Target, a cupin type-2 domain-containing protein from Archaea: MFRPVLFMEPKSMLEIGEGLKEPFSPFEVCTLDDYHIIVVRFEGSYRRHRHNRDEFFYVLKGTLEIEMELEGGPEKRVLKEGQCAVVRKGVVHRTSSPDGAIIALAEHRAISYEFL
Starting nanobody, numbered sequentially like the target: EVQLVESGGGLVQAGESLRLSCAASGSISDFANSGWYRQPPGKQREGVAAILIDGRTKYAESVKGRFAISKANAKNTVYLQMNSLRPEDTAVYYCKVTLGYRNYWGQGTQVTVSS

Backbone model:
Amino acid sequence: MFRPVLFMEPKSMLEIGEGLKEPFSPFEVCTLDDYHIIVVRFEGSYRRHRHNRDEFFYVLKGTLEIEMELEGGPEKRVLKEGQCAVVRKGVVHRTSSPDGAIIALAEHRAISYEFL
Amino acid sequence: EVQLVESGGGLVQAGESLRLSCAASGSISDFANSGWYRQPPGKQREGVAAILIDGRTKYAESVKGRFAISKANAKNTVYLQMNSLRPEDTAVYYCKVTLGYRNYWGQGTQVTVSS
Repeated sequence: MFRPVLFMEPKSMLEIGEGLKEPFSPFEVCTLDDYHIIVVRFEGSYRRHRHNRDEFFYVLKGTLEIEMELEGGPEKRVLKEGQCAVVRKGVVHRTSSPDGAIIALAEHRAISYEFL
Repeated sequence: EVQLVESGGGLVQAGESLRLSCAASGSISDFANSGWYRQPPGKQREGVAAILIDGRTKYAESVKGRFAISKANAKNTVYLQMNSLRPEDTAVYYCKVTLGYRNYWGQGTQVTVSS
């Protein structure tokens, strides 16, 4: 009799990301309850947007810039390898990586995006 | 939620051209990556061409110089112009777009190139 898989085989998110040929083409590494963990290659700038749920970013390689439109005015954060951040739901933001980056994201699978 | 409808596939002879279209339900100006993949008979699906939100294009080596990807924002449509078709280009061609960090796929359109 076949038993359900209780253990995901270990994966290197960095190696997965280094194998991605196209930027902004996400690869789902795994799911965790109602969340999924994805790896994305960033190259250049993405469009301003906001989403209805929090989104976690972790830099696997390179540098990620996050520009946010906050109540007190615009703010910018630069994330380097090994650094992480959360963009809270409703915050208008724009991500960019002029020199390229490999990013892991965690987000709820029902997340939706509003582009501006 | 993005819905994609491919068209333009068919049977052609080697050396002829086809133009594939992918009509999208959302605004194509919002897509971070819009592209075409193909699955030849008995083989794994492979990337063919992509156009990024900033207008840069990328092509598989096997199609460079013969295929051209473009988009028409006013028509919410992504195109693949396929020239100088070869029997090796025979495949089901799929439109794929990325909105947010989600992939959306069309149903595919068959292209068959006879010698």
No laboratory measurement stands behind what follows: the structures and the binding outcomes alike were computed.

The first candidate took the starting design as the baseline and carried one edit, p.Thr98Asn, in CDR3. Thr98's side chain hydrogen-bonded to the backbone of the target's Phe24 and rested against its Pro26. Curator note: with p.Thr98Asn in place, the binder was predicted to bind the target worse, so the baseline stood. The model gave Asn98 no dependable position. Asparagine can also hydrogen-bond, so the contacts don't explain the loss.

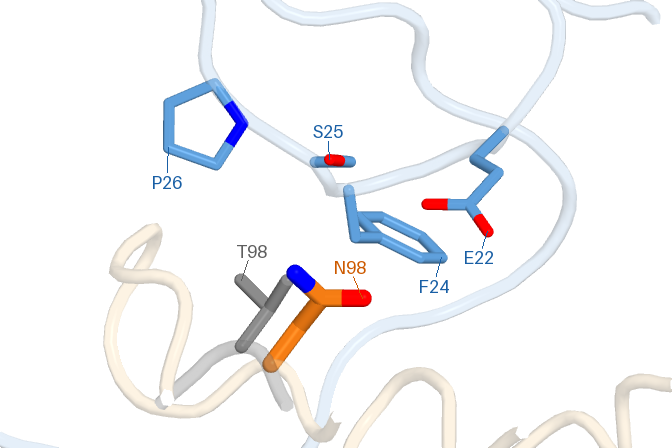
Close-up of p.Thr98Asn, old side chain gray, new one orange, and target residues Glu22, Phe24, Ser25 and Pro26 blue. Throughout, dashed lines are the polar contacts of just the one model drawn; the text follows the consensus of the predictions, so the two can differ.

The next candidate paired two CDR3 edits, p.Leu99Ile and p.Asn103Leu. Leu99 lay against the target's Phe115; Asn103 touched Pro26 and hydrogen-bonded through its side chain to that residue's backbone. Flag on the pair: predicted affinity gain, and a plain one. Both edits were carried forward into a new baseline. Leu103 kept the Pro26 contact without the hydrogen bond, while Ile99 held no lasting contact. Leucine's nonpolar side chain probably suits the proline, but the edits were not separated. Elsewhere, Ser29 gained a hydrogen bond to the backbone of Tyr113, and Tyr37 lost one to Glu22.

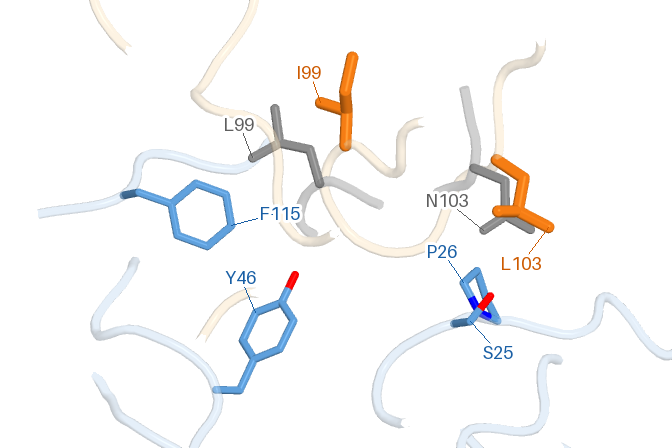
Close-up of p.Leu99Ile and p.Asn103Leu with target residues Ser25, Pro26, Tyr46 and Phe115.

Next came p.Phe31Gln in CDR1 with p.Ile53Phe in CDR2. Phe31 had no lasting contact with the target, whereas Ile53 nestled among Phe24, Tyr46, Arg47 and Phe115. Grafting the pair onto the baseline was predicted to loosen its grip on the target by a large margin, and neither edit was kept. Neither new side chain could be placed with confidence. Phenylalanine should suit a partly aromatic patch, so the contacts leave this result unexplained.

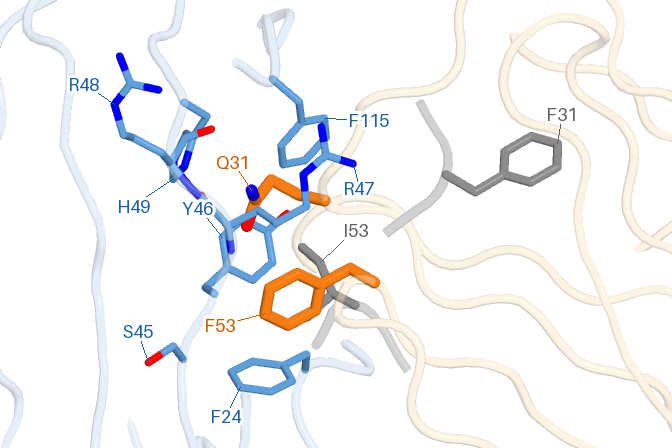
Close-up of p.Phe31Gln and p.Ile53Phe, laid onto the earlier design's pose, with target residues Phe24, Ser45, Tyr46, Arg47, Arg48, His49 and Phe115.

Another candidate joined p.Ile53Leu to p.Tyr101Ile. Ile53 had the contacts just described; Tyr101, in CDR3, reached a broad nonpolar area of the target: Pro26, Ile38, Val40, Phe42, Tyr46, Leu105 and Tyr113. Together the edits were predicted to weaken binding to the target severely, and the baseline was unchanged. No trustworthy placement emerged for either residue. Leucine resembles isoleucine in size and polarity, so the change at 101 looked the likelier cause, though this pair could not prove it.

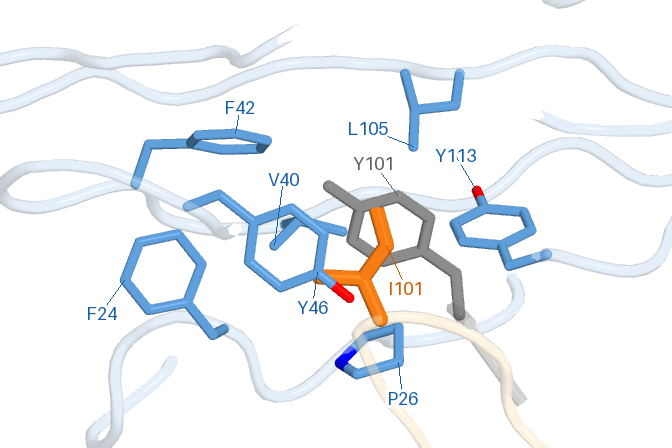
Close-up of p.Tyr101Ile with target residues Phe24, Pro26, Val40, Phe42, Tyr46, Leu105 and Tyr113.

The following candidate combined p.Ser29Thr in CDR1 with p.Leu103Gly in CDR3. Ser29 packed on Tyr113 and hydrogen-bonded to its backbone; Leu103 sat on Pro26. By the prediction, the pair probably impairs binding, and badly. The baseline stayed put. The new residues' positions were uncertain. Threonine retains a hydroxyl, while glycine has no side chain to cover Pro26, so the second edit may have cost more; the two were not tested apart.

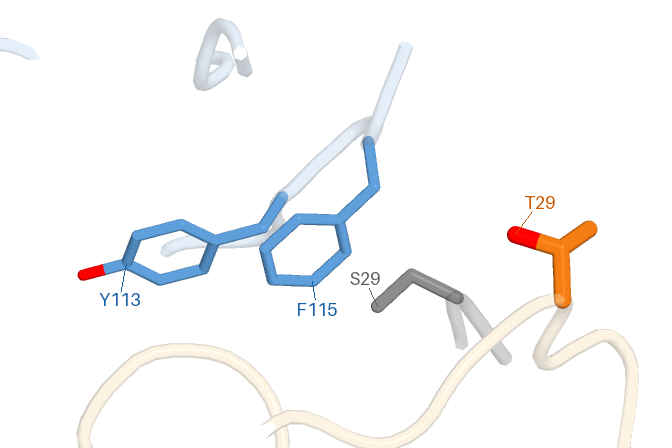
Close-up of p.Ser29Thr with target residues Tyr113 and Phe115.

p.Ile53Phe was then tried alone. Ile53 still touched Phe24, Tyr46, Arg47 and Phe115 in the baseline. My guess, following the prediction, is that p.Ile53Phe weakens binding strongly on this background; it was not adopted. Phe53's position was unreliable. The larger ring may not have fitted with the surroundings as they were.

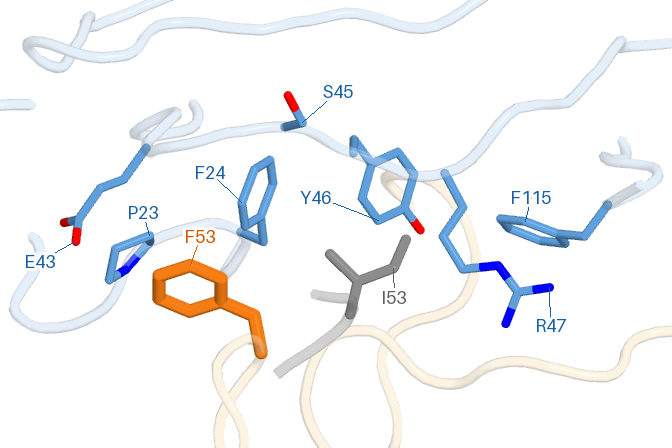
Close-up of p.Ile53Phe with target residues Pro23, Phe24, Glu43, Ser45, Tyr46, Arg47 and Phe115.

p.Phe31Gln was also tried alone, replacing a CDR1 residue that made no steady contact with the target. Curator note: with p.Phe31Gln in place, the binder was predicted to bind the target far worse, and the baseline was retained. Gln31 had no clear resting place in the model. Since Phe31 had no contact to lose, the interface offers no explanation.

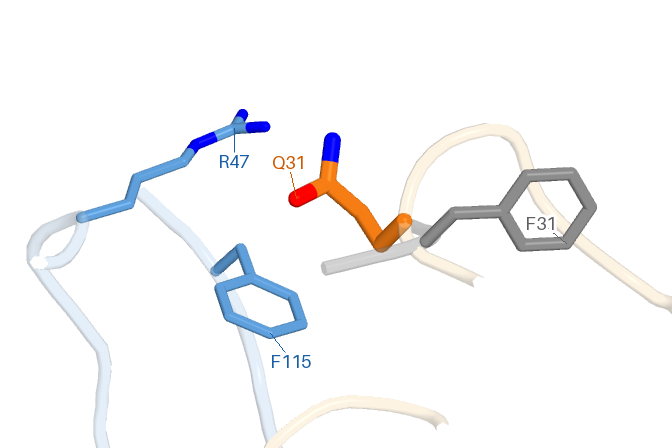
Close-up of p.Phe31Gln with target residues Arg47 and Phe115.

p.Tyr101Ile came next as a single edit, at the CDR3 position whose tyrosine covered the nonpolar area from Pro26 to Tyr113. Flag on p.Tyr101Ile: predicted affinity loss, a large one. The baseline kept its tyrosine, and this edit alone was enough to produce a severe predicted loss. Ile101 could not be located securely. Isoleucine is smaller than tyrosine and brings no polar group in exchange, which may be why.

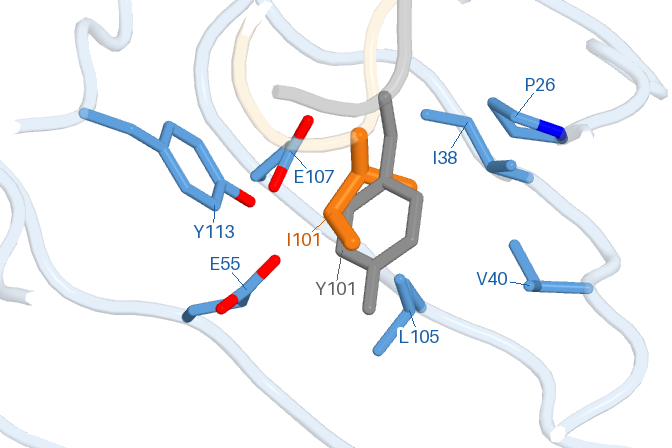
Close-up of p.Tyr101Ile with target residues Pro26, Ile38, Val40, Glu55, Leu105, Glu107 and Tyr113.

A triple candidate then carried p.Phe31Gln, p.Ile53Phe and p.Thr98Asn. In the baseline, Phe31 made no steady contact, Ile53 touched Phe24, Tyr46, Arg47 and Phe115, and Thr98 packed on Pro26. Grafting all three onto the baseline was predicted to improve its grip on the target plainly, and all three were carried forward. Gln31 now lay on Phe115, and Phe53 on Phe24, Tyr46 and Arg47. Asn98 touched Ser25 and Pro26, its side chain hydrogen-bonding to the backbone of Phe24. The first two edits had failed together on this same baseline, so adding Asn98 made the difference there, perhaps through that hydrogen bond.

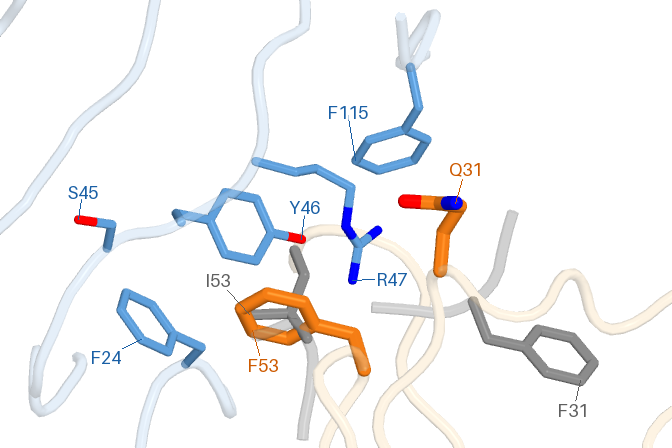
Close-up of p.Phe31Gln and p.Ile53Phe with target residues Phe24, Ser45, Tyr46, Arg47 and Phe115.

On the new baseline, the next edit was p.Ala50Pro in CDR2. Ala50 rested against the target's Glu22. p.Ala50Pro was predicted to weaken binding to the target, plainly but not drastically, and alanine stayed. Pro50 still touched Glu22, so the contacts do not account for the loss; proline's stiffness might.

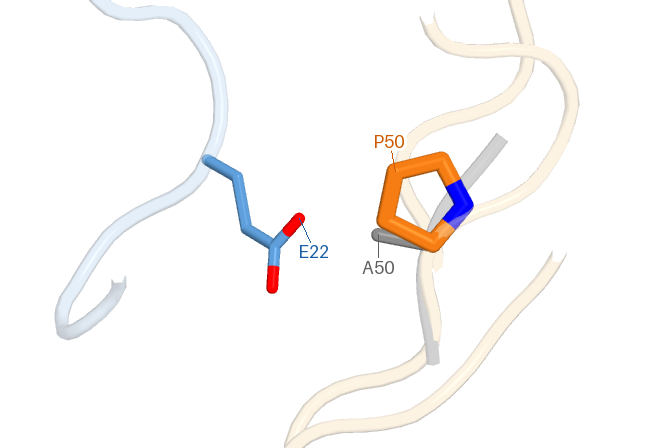
Close-up of p.Ala50Pro with target residue Glu22.

Position 101 was then changed by p.Tyr101Ser. Tyr101 now packed on Phe24, Pro26, Ile38, Val40 and Leu105, and its backbone hydrogen-bonded to Tyr113. By the prediction, p.Tyr101Ser probably improves binding, a plain gain, and it was carried forward. The backbone bond to Tyr113 remained, and Ser101's side chain added hydrogen bonds to Glu107 and Tyr113. Serine gives up the ring's nonpolar cover, but its small hydroxyl probably repays that by meeting polar groups.

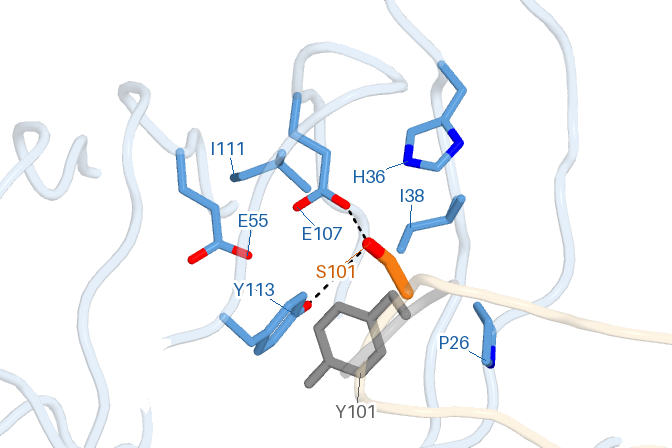
Close-up of p.Tyr101Ser with target residues Pro26, His36, Ile38, Glu55, Glu107, Ile111 and Tyr113.

The next candidate carried p.Arg56Phe in CDR2 and p.Ser101Asp in CDR3. Arg56 formed a salt bridge with Glu43 and hydrogen-bonded to its backbone; Ser101 bonded to Glu107 and Tyr113. My guess, as predicted, is that the pair weakens binding greatly. The baseline did not move. Neither replacement settled convincingly. Charge offers a likely reason: one edit removes a positive partner for Glu43, and the other puts a negative group near Glu107. Their shares are unknown.

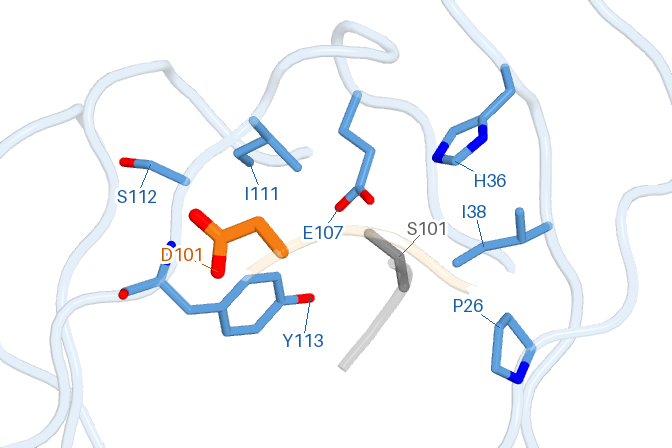
Close-up of p.Ser101Asp, laid onto the earlier design's pose, with target residues Pro26, His36, Ile38, Glu107, Ile111, Ser112 and Tyr113.

Three edits followed together: p.Leu52Gly and p.Phe53Gly in CDR2, and p.Ser101Asn in CDR3. Leu52 packed on Pro23, Phe53 on Phe24, Tyr46 and Arg47, and Ser101 held its bonds to Glu107 and Tyr113. Curator note: with the trio in place, the binder was predicted to bind the target far worse, and none was kept. The model was unsure of all three positions. Two glycines remove two packing side chains, a probable cost; asparagine's part cannot be told.

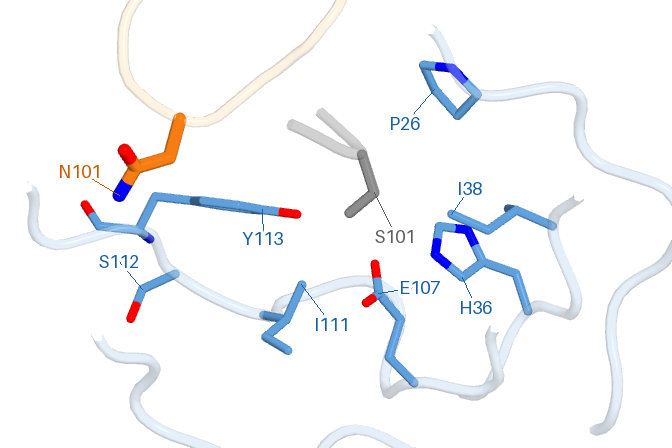
Close-up of p.Ser101Asn, laid onto the earlier design's pose, with target residues Pro26, His36, Ile38, Glu107, Ile111, Ser112 and Tyr113.

Another trio was p.Phe53Val, p.Gly100Ser and p.Leu103Glu. Phe53 packed as before, Gly100's backbone hydrogen-bonded to Tyr46, and Leu103 covered Pro26. Flag on the trio: predicted affinity loss, again large. The baseline was left alone. None of the new side chains had a firm placement. A charged glutamate is a poor match for nonpolar Pro26, and valine is smaller than phenylalanine; either could have contributed.

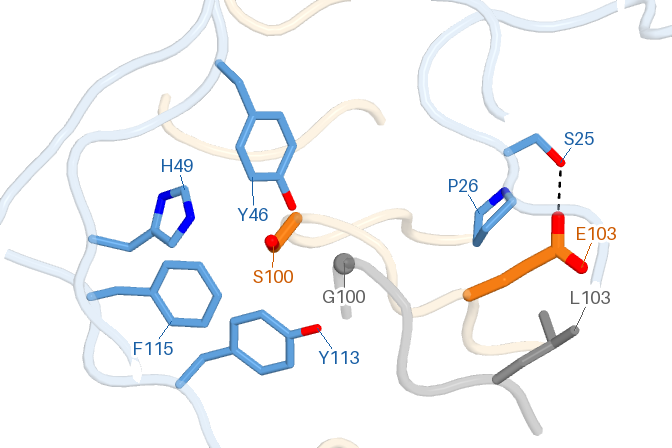
Close-up of p.Gly100Ser and p.Leu103Glu with target residues Ser25, Pro26, Tyr46, His49, Tyr113 and Phe115.

Two tyrosines were then introduced in CDR3 by p.Asn98Tyr and p.Arg102Tyr. Asn98 bonded to the backbone of Phe24 and touched Ser25 and Pro26; Arg102's side chain hydrogen-bonded to the backbone of Arg109. Grafting both onto the baseline was predicted to loosen its grip on the target severely, so neither entered it. Their modelled positions were not dependable. Tyrosine is much bulkier than asparagine and lacks arginine's charge, so either site may have suffered.

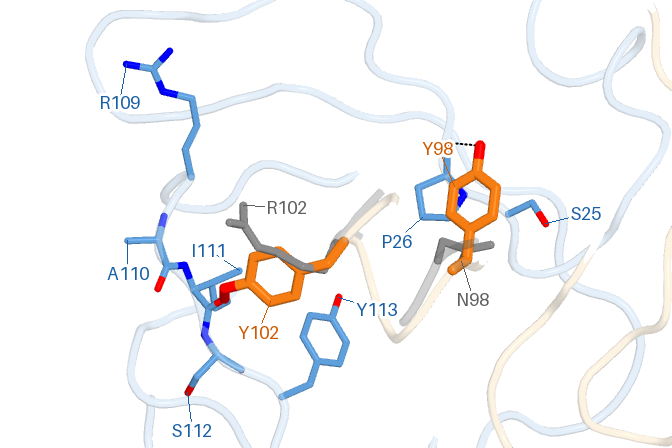
Close-up of p.Asn98Tyr and p.Arg102Tyr with target residues Ser25, Pro26, Arg109, Ala110, Ile111, Ser112 and Tyr113.

Another CDR3 trio brought p.Asn98Val, p.Gly100Ala and p.Leu103Tyr. The residues replaced were the Phe24-bonded asparagine, the glycine whose backbone met Tyr46, and the leucine on Pro26. Together these edits were predicted to weaken binding to the target by a wide margin, and the baseline remained. No replacement found a secure pose. Valine cannot make asparagine's side-chain hydrogen bond, one probable cost among three untested separately.

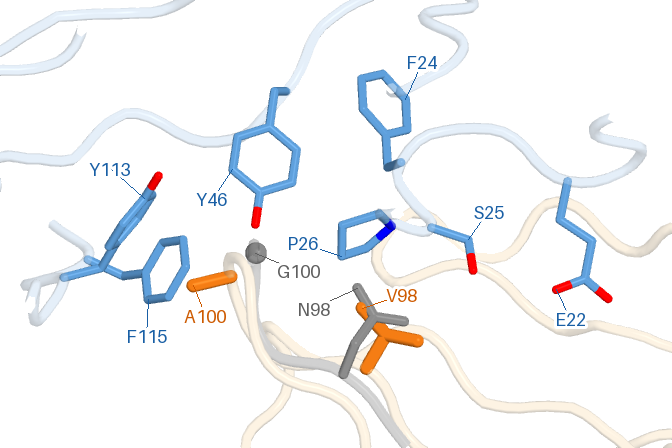
Close-up of p.Asn98Val, p.Gly100Ala and p.Leu103Tyr with target residues Glu22, Phe24, Ser25, Pro26, Tyr46, Tyr113 and Phe115.

The overall best was therefore the baseline set by p.Tyr101Ser, predicted to bind far better than the starting design. It differs by Gln31, Phe53, Asn98, Ile99, Ser101 and Leu103.
Final design: EVQLVESGGGLVQAGESLRLSCAASGSISDQANSGWYRQPPGKQREGVAAILFDGRTKYAESVKGRFAISKANAKNTVYLQMNSLRPEDTAVYYCKVNIGSRLYWGQGTQVTVSS

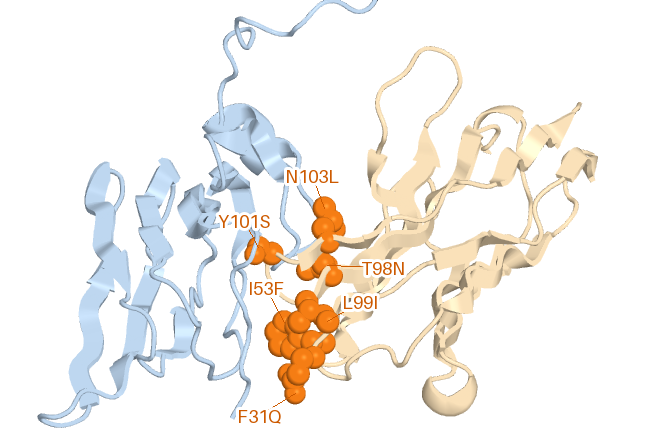
The whole final complex, target pale blue and binder pale orange, with side chains that differ from the start as orange spheres.

For this target, the predictions favor a small hydroxyl side chain at 101, near Glu107 and Tyr113. Isoleucine there failed alone on an earlier baseline; aspartate and asparagine failed only in company. At 98, asparagine is favored alongside Gln31 and Phe53, bonding to the backbone of Phe24, but it did not help the starting design. Phe53 suits Phe24, Tyr46 and Arg47 in that same company, not by itself, so these three positions are best designed together.

Leu103 is a sensible nonpolar cover for Pro26, though its gain arrived with Ile99, and glycine, glutamate and tyrosine there were tested only within groups. Positive side chains at 56 and 58 face Glu43, and Lys96 pairs with Glu22 in the final model; keeping those charges is prudent, though only Arg56 was ever replaced, and not alone. Ala50 is better left than changed to proline. Gly100 and Arg102 also merit caution, since their replacements appeared only in losing combinations. Above all, the predictions favor avoiding lost packing at 52 and 53, negative charge near Glu107, and the assumption that an edit will behave the same on every background.